The target is a HicB family antitoxin from a type II toxin-antitoxin system of the PVC group of bacteria, or possibly one domain of it. The site combines a largely acidic helical face with neighbouring strands and a loop. The binder is a nanobody, numbered sequentially along its chain rather than by an antibody scheme. All structures and effects on binding here come from computational prediction, with none measured in a laboratory.

Target sequence: MKLKITAQIHREGKWFVAFCPEFPEANGQGETVEECVQSLRDAIELLLEDRREDATRMMPKDTQVLDLA

Starting nanobody: QVQLVESGGGLVQAGGSLRLSCAASGRTLSRYTVGWFRQAQGKEREFVATIIGGSGSTYYTNSVKGRFTISRDDATNTVYLQMNSLKPEDTAIYYCAAGATFAIFRAVGEDQYTYWGQGTQVTVSS

Backbone model:
Amino acid sequence: MKLKITAQIHREGKWFVAFCPEFPEANGQGETVEECVQSLRDAIELLLEDRREDATRMMPKDTQVLDLA
Amino acid sequence: QVQLVESGGGLVQAGGSLRLSCAASGRTLSRYTVGWFRQAQGKEREFVATIIGGSGSTYYTNSVKGRFTISRDDATNTVYLQMNSLKPEDTAIYYCAAGATFAIFRAVGEDQYTYWGQGTQVTVSS
Repeated sequence: MKLKITAQIHREGKWFVAFCPEFPEANGQGETVEECVQSLRDAIELLLEDRREDATRMMPKDTQVLDLA
Repeated sequence: QVQLVESGGGLVQAGGSLRLSCAASGRTLSRYTVGWFRQAQGKEREFVATIIGGSGSTYYTNSVKGRFTISRDDATNTVYLQMNSLKPEDTAIYYCAAGATFAIFRAVGEDQYTYWGQGTQVTVSS
């Protein structure tokens, strides 16, 4: 399974800013498009790590875990 | 889950200095955007300063520019707010917060931060 996620890039003065509809909590910024996209990737990775940690903490002891990716 | 603990608050005379610390356990703070917010009695909580995750870019509300400095120390996993030339108007409970909000104009909004400390009181006497 391959997830498709989107970066919407806008300009704010000297900055490029990025939003992600699939992860609205995350946003990014950079002086170039490449920096801006990487900033957004870093934000999304952080959210995914947080979500995985939260989910693991709440699992019942007898939960089966399989990796989809 | 990130747990944030503020320290360094207290009573200080006008013109004095304090350094607030925001320490985290379990997660690397330099990956998060960390913001300081403050709430004076009877007022809404307001943005003070932020340091953007990764890049380390900083931004300050106008009333503290030139007096306050936000910084981070990756070795101790701690973010600092150095407060100089303190005024009675700076009296408030100061909160640190962390989130995945990396655009500065969004990082001034408290709704963009997921994790919050319990706050530390700063009182500036005249």

At the outset, the binder's CDR1 loop lies against target Leu46, Glu49, Asp50 and Glu53, while CDR3 runs past target Asn27 toward the strands. Every mutation is in the binder, and each variant is made from and compared with the incumbent, the best design so far.

What happens if we change arginine 27 to lysine, alanine 103 to glycine, isoleucine 104 to proline and phenylalanine 105 to tryptophan? Arg27 forms salt bridges with target Asp50 and Glu53; the others contact target Asn27, Gln29, and Val17 and Phe19, respectively.

Prediction: The variant scores far below the starting design and cannot be placed reliably. Glycine and proline may disturb the hydrogen-bonding backbone of CDR3, though no mutation is isolated.

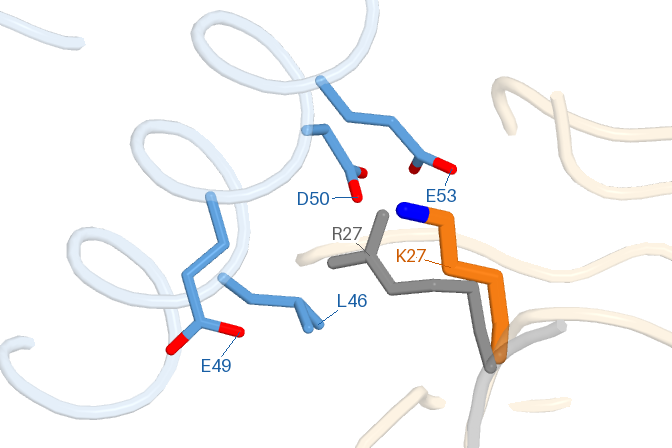
Arginine 27 to lysine, overlaid on the earlier pose near target Asp50 and Glu53, with the old side chain gray, the new orange and target residues blue. Each close-up shows one of several predicted models, with close polar atoms joined by dashes; the text counts only contacts that most of the models share.

How about arginine 27 to lysine with alanine 100 to valine, threonine 101 to lysine and arginine 106 to glutamate? Arg27 pairs with the same acids, Ala100 touches target Ala43 and Leu47, Thr101 hydrogen-bonds to target Asn27, and Arg106 rests against target Phe19 and Asn27.

Prediction: Binding is improved, and all four mutations enter the incumbent. Lys27 keeps the salt bridges, and Val100 meets target Ala26 and Leu46. Lys101 lies along target Glu25 and Asn27 and hydrogen-bonds to the Pro24 backbone. Glu106 gains a hydrogen bond to target Asn27, while binder Gln112 loses one. A closer fit to the target's loop may explain the gain, but the credit cannot be divided.

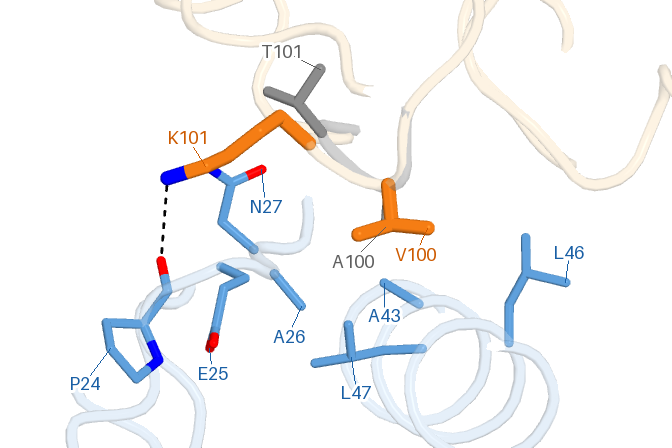
Alanine 100 to valine and threonine 101 to lysine, near target Pro24 through Asn27 and Leu46.

What does phenylalanine 102 to isoleucine do? Phe102 lies against target Asp42 and Ala43, and its backbone hydrogen-bonds to target Asn27.

Prediction: It comes out far behind, with no dependable binding geometry. Isoleucine is also hydrophobic, but it branches right beside the backbone and may fit poorly where a flat ring sat.

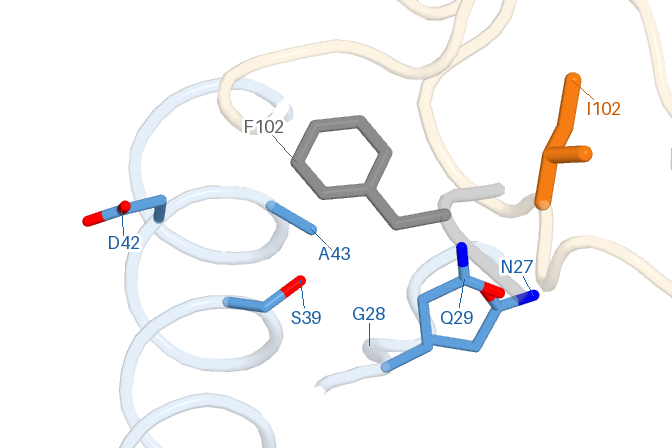
Phenylalanine 102 to isoleucine, near target Asn27, Asp42 and Ala43.

Next, what of tyrosine 32 to threonine? Tyr32 covers target Leu46 and Asp50 and hydrogen-bonds to the latter.

Prediction: Binding is greatly reduced, and the placement becomes uncertain. Threonine retains a hydroxyl, but is probably too short to reach the acid or cover the leucine.

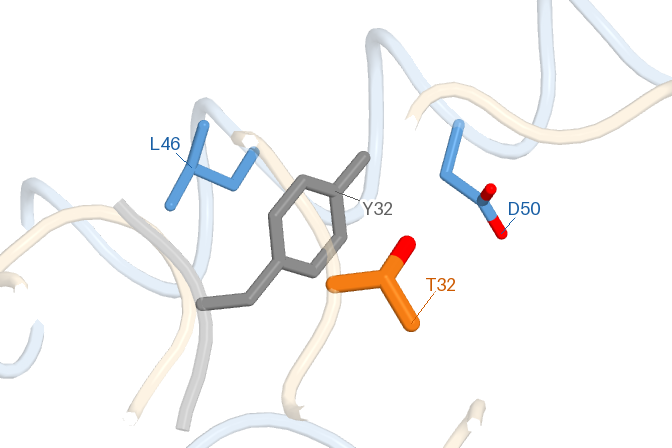
Tyrosine 32 to threonine, near target Leu46 and Asp50.

What if we combine arginine 31 to tyrosine, valine 100 to serine, glutamate 106 to valine and tyrosine 115 to isoleucine? Arg31 touches target Leu46 and forms a salt bridge with Glu49, and Val100 touches target Ala26 and Leu46. Glu106 and Tyr115 hydrogen-bond to target Asn27 and Asp50, respectively.

Prediction: The variant is far inferior by the score, and no trustworthy complex emerges. Removing charged and hydrogen-bonding groups together may be too costly.

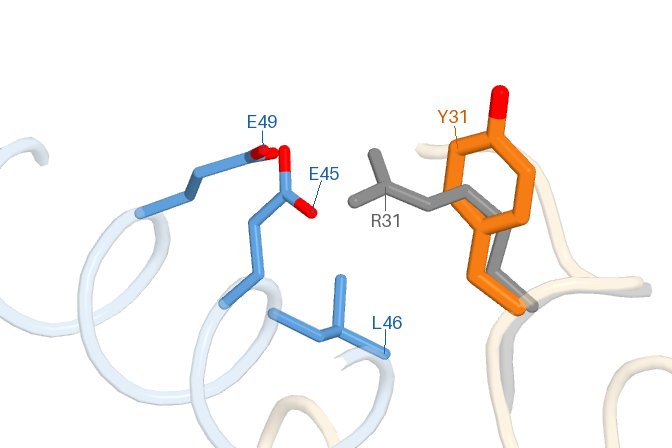
Arginine 31 to tyrosine, overlaid on the earlier pose near target Leu46 and Glu49.

How does the binder respond to tyrosine 32 to leucine, valine 100 to tryptophan, isoleucine 104 to threonine and glutamate 106 to histidine? Tyr32 and Val100 share target Leu46, Tyr32 also bonds to target Asp50, and Ile104 and Glu106 contact target Gln29 and Asn27, respectively.

Prediction: The modelled interface deteriorates sharply, leaving the binder's position unresolved. Leucine lacks the hydroxyl and tryptophan may crowd the target, but neither is tested alone.

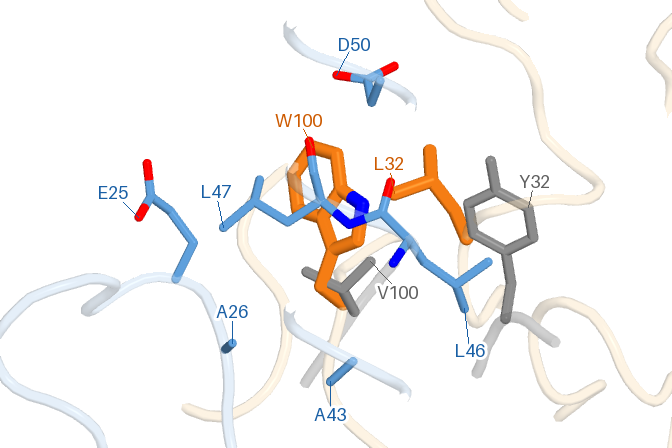
Valine 100 to tryptophan and tyrosine 32 to leucine, near target Ala26, Leu46 and Asp50.

Over in CDR2, what follows from serine 57 to valine? Ser57 only grazes target Trp15.

Prediction: This variant scores above the incumbent and replaces it. Val57 settles against target Trp15, probably because its methyl groups suit the broad aromatic surface better than a small polar side chain does.

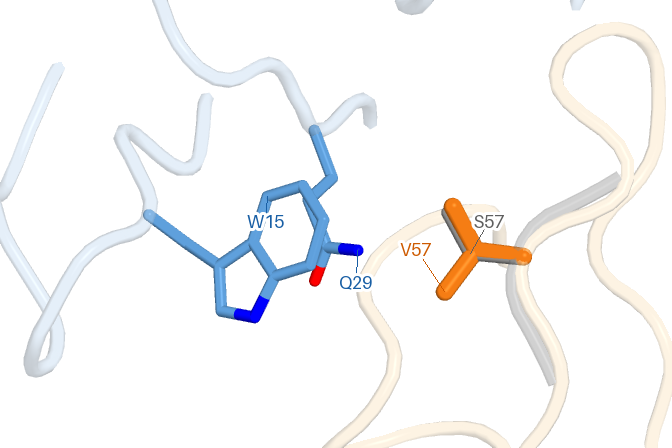
Serine 57 to valine, near target Trp15 and Gln29.

Back in CDR3, what about phenylalanine 102 to leucine? Phe102 still sits against target Asp42 and Ala43, with its backbone bonded to target Asn27.

Prediction: Binding is reduced. Leu102 preserves those contacts, but binder Val100 loses its touch on target Ala26 and a backbone hydrogen bond it now has with Asn27, and binder Ala103 leaves target Val17. The ring may help seat the surrounding loop. Leucine branches farther from the backbone than isoleucine, which could explain its milder cost.

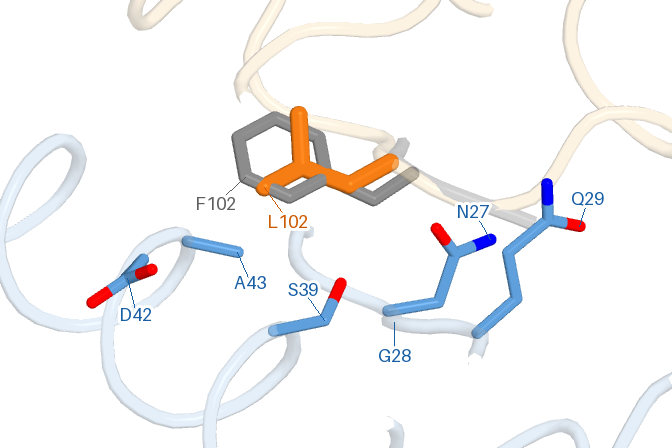
Phenylalanine 102 to leucine, near target Asn27, Asp42 and Ala43.

With Val57 now present, how does phenylalanine 102 to isoleucine fare? The ring being replaced has the same neighbours, target Asp42 and Ala43, beside the backbone bonds to target Asn27.

Prediction: It again falls far behind, without a credible placement. The added CDR2 contact apparently cannot offset a poor shape here.

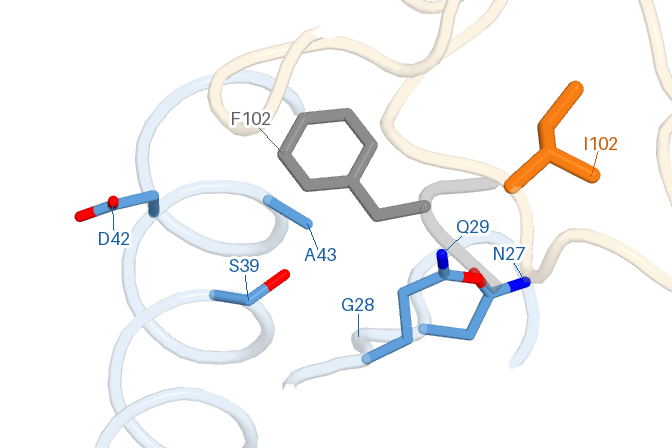
Phenylalanine 102 to isoleucine, near target Asn27, Asp42 and Ala43.

What comes of lysine 27 to tryptophan, tyrosine 32 to isoleucine, phenylalanine 105 to threonine and tyrosine 115 to valine? Lys27 pairs with target Asp50 and Glu53, both tyrosines hydrogen-bond to target Asp50, and Phe105 now touches target Glu12.

Prediction: The variant scores far below the incumbent, and its docking is unreliable. Target Asp50 is stripped of its charged and hydroxyl partners, a plausible though unisolated cause.

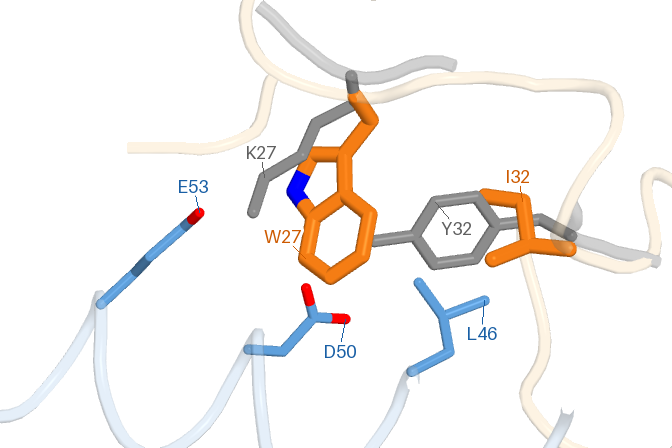
Lysine 27 to tryptophan and tyrosine 32 to isoleucine, overlaid on the earlier pose near target Leu46, Asp50 and Glu53.

What is the effect of arginine 31 to lysine? Arg31 lies across target Leu46 and forms a salt bridge with Glu49.

Prediction: Lysine is inferior by the score. It keeps the Leu46 contact but loses the salt bridge, and binder Gln1 trades a hydrogen bond with target Asp54 for contact with Arg57. Since the charge is conserved, arginine's longer reach and broad guanidinium group probably matter.

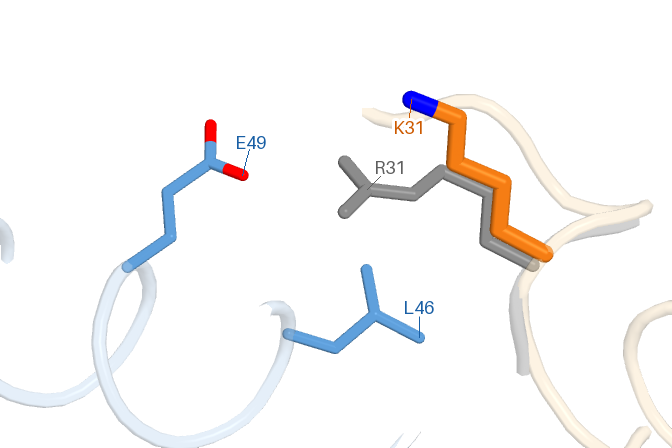
Arginine 31 to lysine, near target Leu46 and Glu49.

Where do arginine 31 to asparagine, valine 100 to tryptophan, phenylalanine 102 to tyrosine and isoleucine 104 to threonine leave us? Arg31 engages target Leu46 and Glu49. The other three run along target Ala26, Asn27 and Gln29, with Phe102 also meeting target Asp42 and Ala43.

Prediction: Binding is much reduced, and no convincing arrangement is found. A lost salt bridge and added bulk in CDR3 are possible causes, so we learn little about Tyr102 by itself.

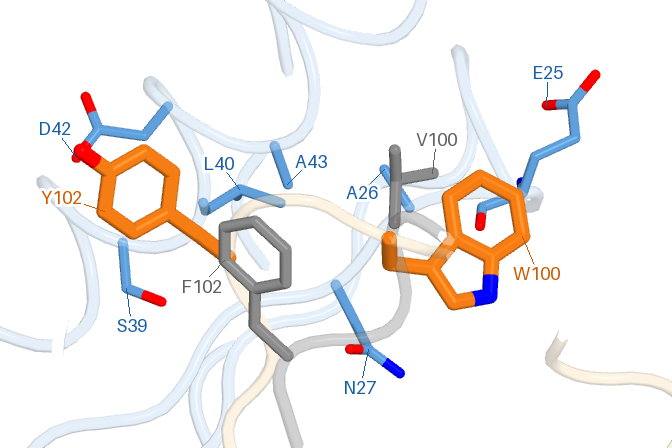
Phenylalanine 102 to tyrosine and valine 100 to tryptophan, overlaid on the earlier pose near target Ala26, Asn27, Asp42 and Ala43.

What happens with tyrosine 32 to phenylalanine? Tyr32 rests on target Leu46 and Asp50, donating a hydrogen bond to the acid.

Prediction: The modelled interface deteriorates. Phe32 holds target Leu46 but loses Asp50, and binder Gln1 loses its bond to target Asp54. New contacts from binder Val100 to target Glu25 and binder Tyr115 to target Asp50 do not compensate. Alongside threonine's larger loss, this suggests that both ring and hydroxyl contribute.

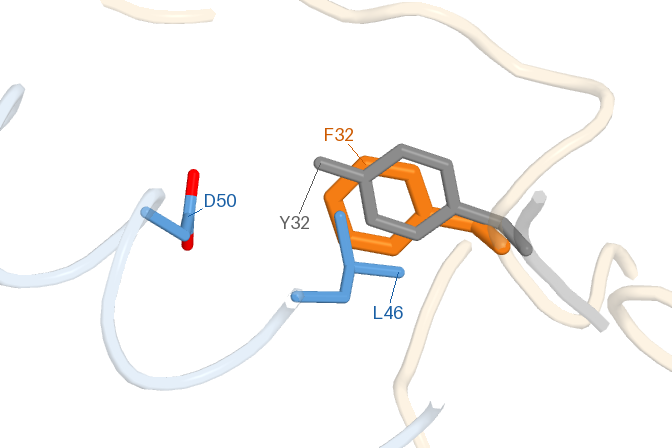
Tyrosine 32 to phenylalanine, near target Leu46 and Asp50.

And valine 100 to alanine, restoring the starting residue? Val100 touches target Ala26 and Leu46, and its backbone bonds to that of target Asn27.

Prediction: Alanine comes out behind. The backbone bond survives, but both side-chain contacts disappear. Valine probably fills a small hydrophobic space between the target's loop and helix.

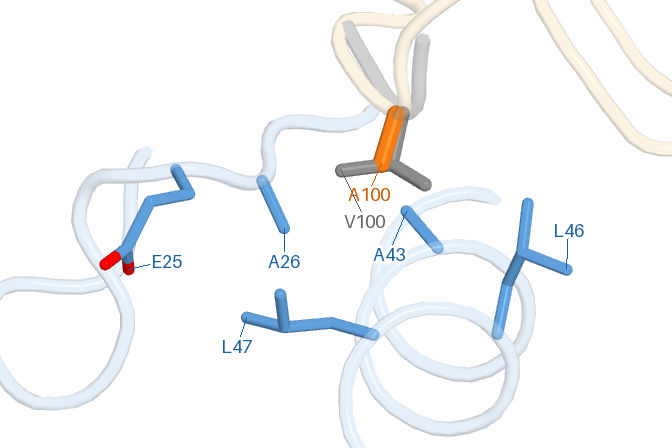
Valine 100 to alanine, near target Ala26 and Leu46.

How does arginine 31 to histidine compare? Again, the arginine contacts target Leu46 and pairs with Glu49.

Prediction: It scores far below the incumbent. His31 still touches target Leu46, but the salt bridge is gone, as is the bond between the backbones of binder Phe102 and target Asn27. Histidine is shorter and mostly neutral, likely a poorer partner for the acid than even lysine. The local contacts do not explain the distant change in CDR3.

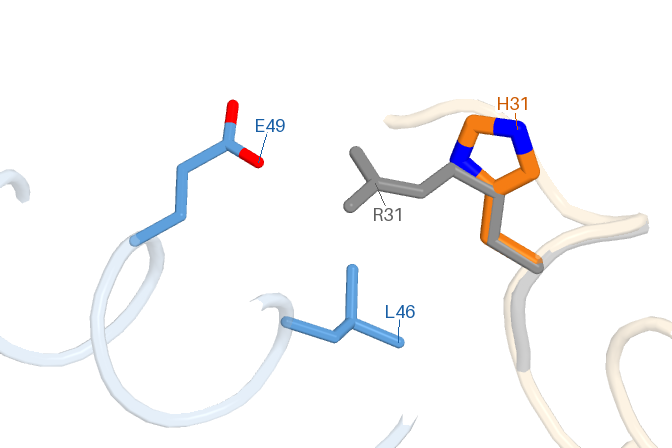
Arginine 31 to histidine, near target Leu46 and Glu49.

What should we expect from lysine 27 to tryptophan, arginine 31 to alanine, tyrosine 32 to threonine and phenylalanine 105 to asparagine? The first three engage target Leu46, Glu49, Asp50 and Glu53, while Phe105 touches target Glu12.

Prediction: The variant is far inferior, and the model cannot settle on a complex. CDR1 loses its salt-bridging side chains, and Thr32 alone was already very costly in an earlier incumbent.

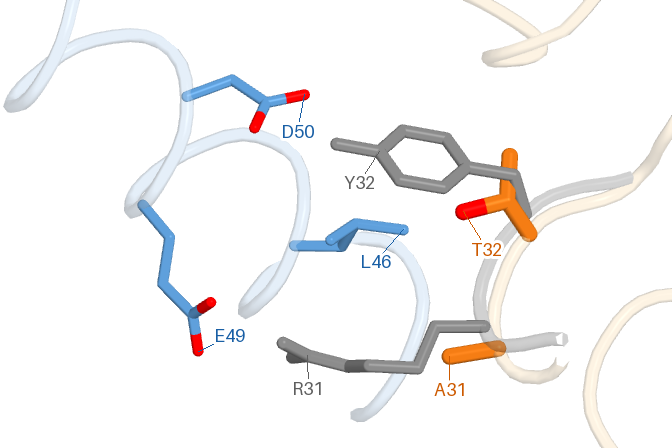
Arginine 31 to alanine and tyrosine 32 to threonine, overlaid on the earlier pose near target Leu46, Glu49 and Asp50.

What about valine 57 to aspartate, lysine 101 to threonine, alanine 103 to asparagine and glutamate 106 to arginine? Val57 touches target Trp15, Lys101 contacts target Pro24, Glu25 and Asn27, Ala103 meets target Val17 and Asn27, and Glu106 now rests on target Phe19.

Prediction: Binding is greatly reduced. Asp57 still meets target Trp15, and Asn103 keeps alanine's contacts while pressing closer to target Asn27. Thr101 retains only a hydrogen bond to that asparagine, and Arg106 merely brushes it and target Phe19. Binder Val100 and Gln1 lose backbone hydrogen bonds, despite some added packing elsewhere. A charge against the tryptophan and a looser hold on the target's loop may both contribute.

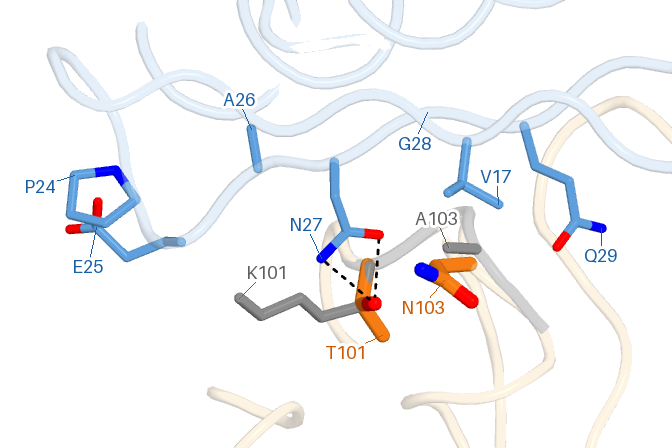
Alanine 103 to asparagine and lysine 101 to threonine, near target Val17, Pro24, Glu25 and Asn27.

The best design overall therefore carries Lys27, Val57, Val100, Lys101 and Glu106. It scores far above the start, although its predicted interface is only moderately confident.

Final nanobody: QVQLVESGGGLVQAGGSLRLSCAASGKTLSRYTVGWFRQAQGKEREFVATIIGGSGVTYYTNSVKGRFTISRDDATNTVYLQMNSLKPEDTAIYYCAAGVKFAIFEAVGEDQYTYWGQGTQVTVSS

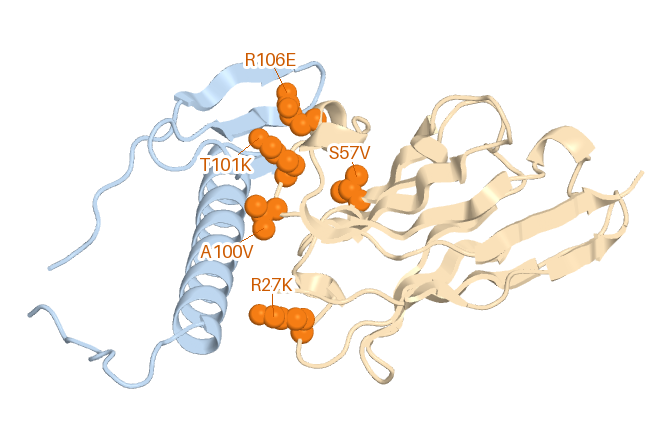
The final complex, with the target pale blue, the binder pale orange and side chains that differ from the start as orange spheres.

So what does this target want from a binder? Along its acidic helix, the predictions favor long positive side chains and hydrogen-bond donors: binder Arg31 for target Glu49, Lys27 for target Asp50 and Glu53, and Tyr32 and Tyr115 for target Asp50. Single mutations support Arg31 and Tyr32 most directly.

In CDR3, they favor a backbone that bonds to target Asn27 and Gln29, a compact hydrophobic Val100 between target Ala26 and Leu46, and the flat ring of Phe102 against target Asp42 and Ala43. Binder Lys101 and Glu106 belong to the preferred combination, though neither is tested alone. In CDR2, nonpolar Val57 suits target Trp15.

The predictions argue against shortening binder Arg31, removing the ring or hydroxyl of Tyr32, shrinking Val100, or replacing Phe102 with an aliphatic residue, especially isoleucine.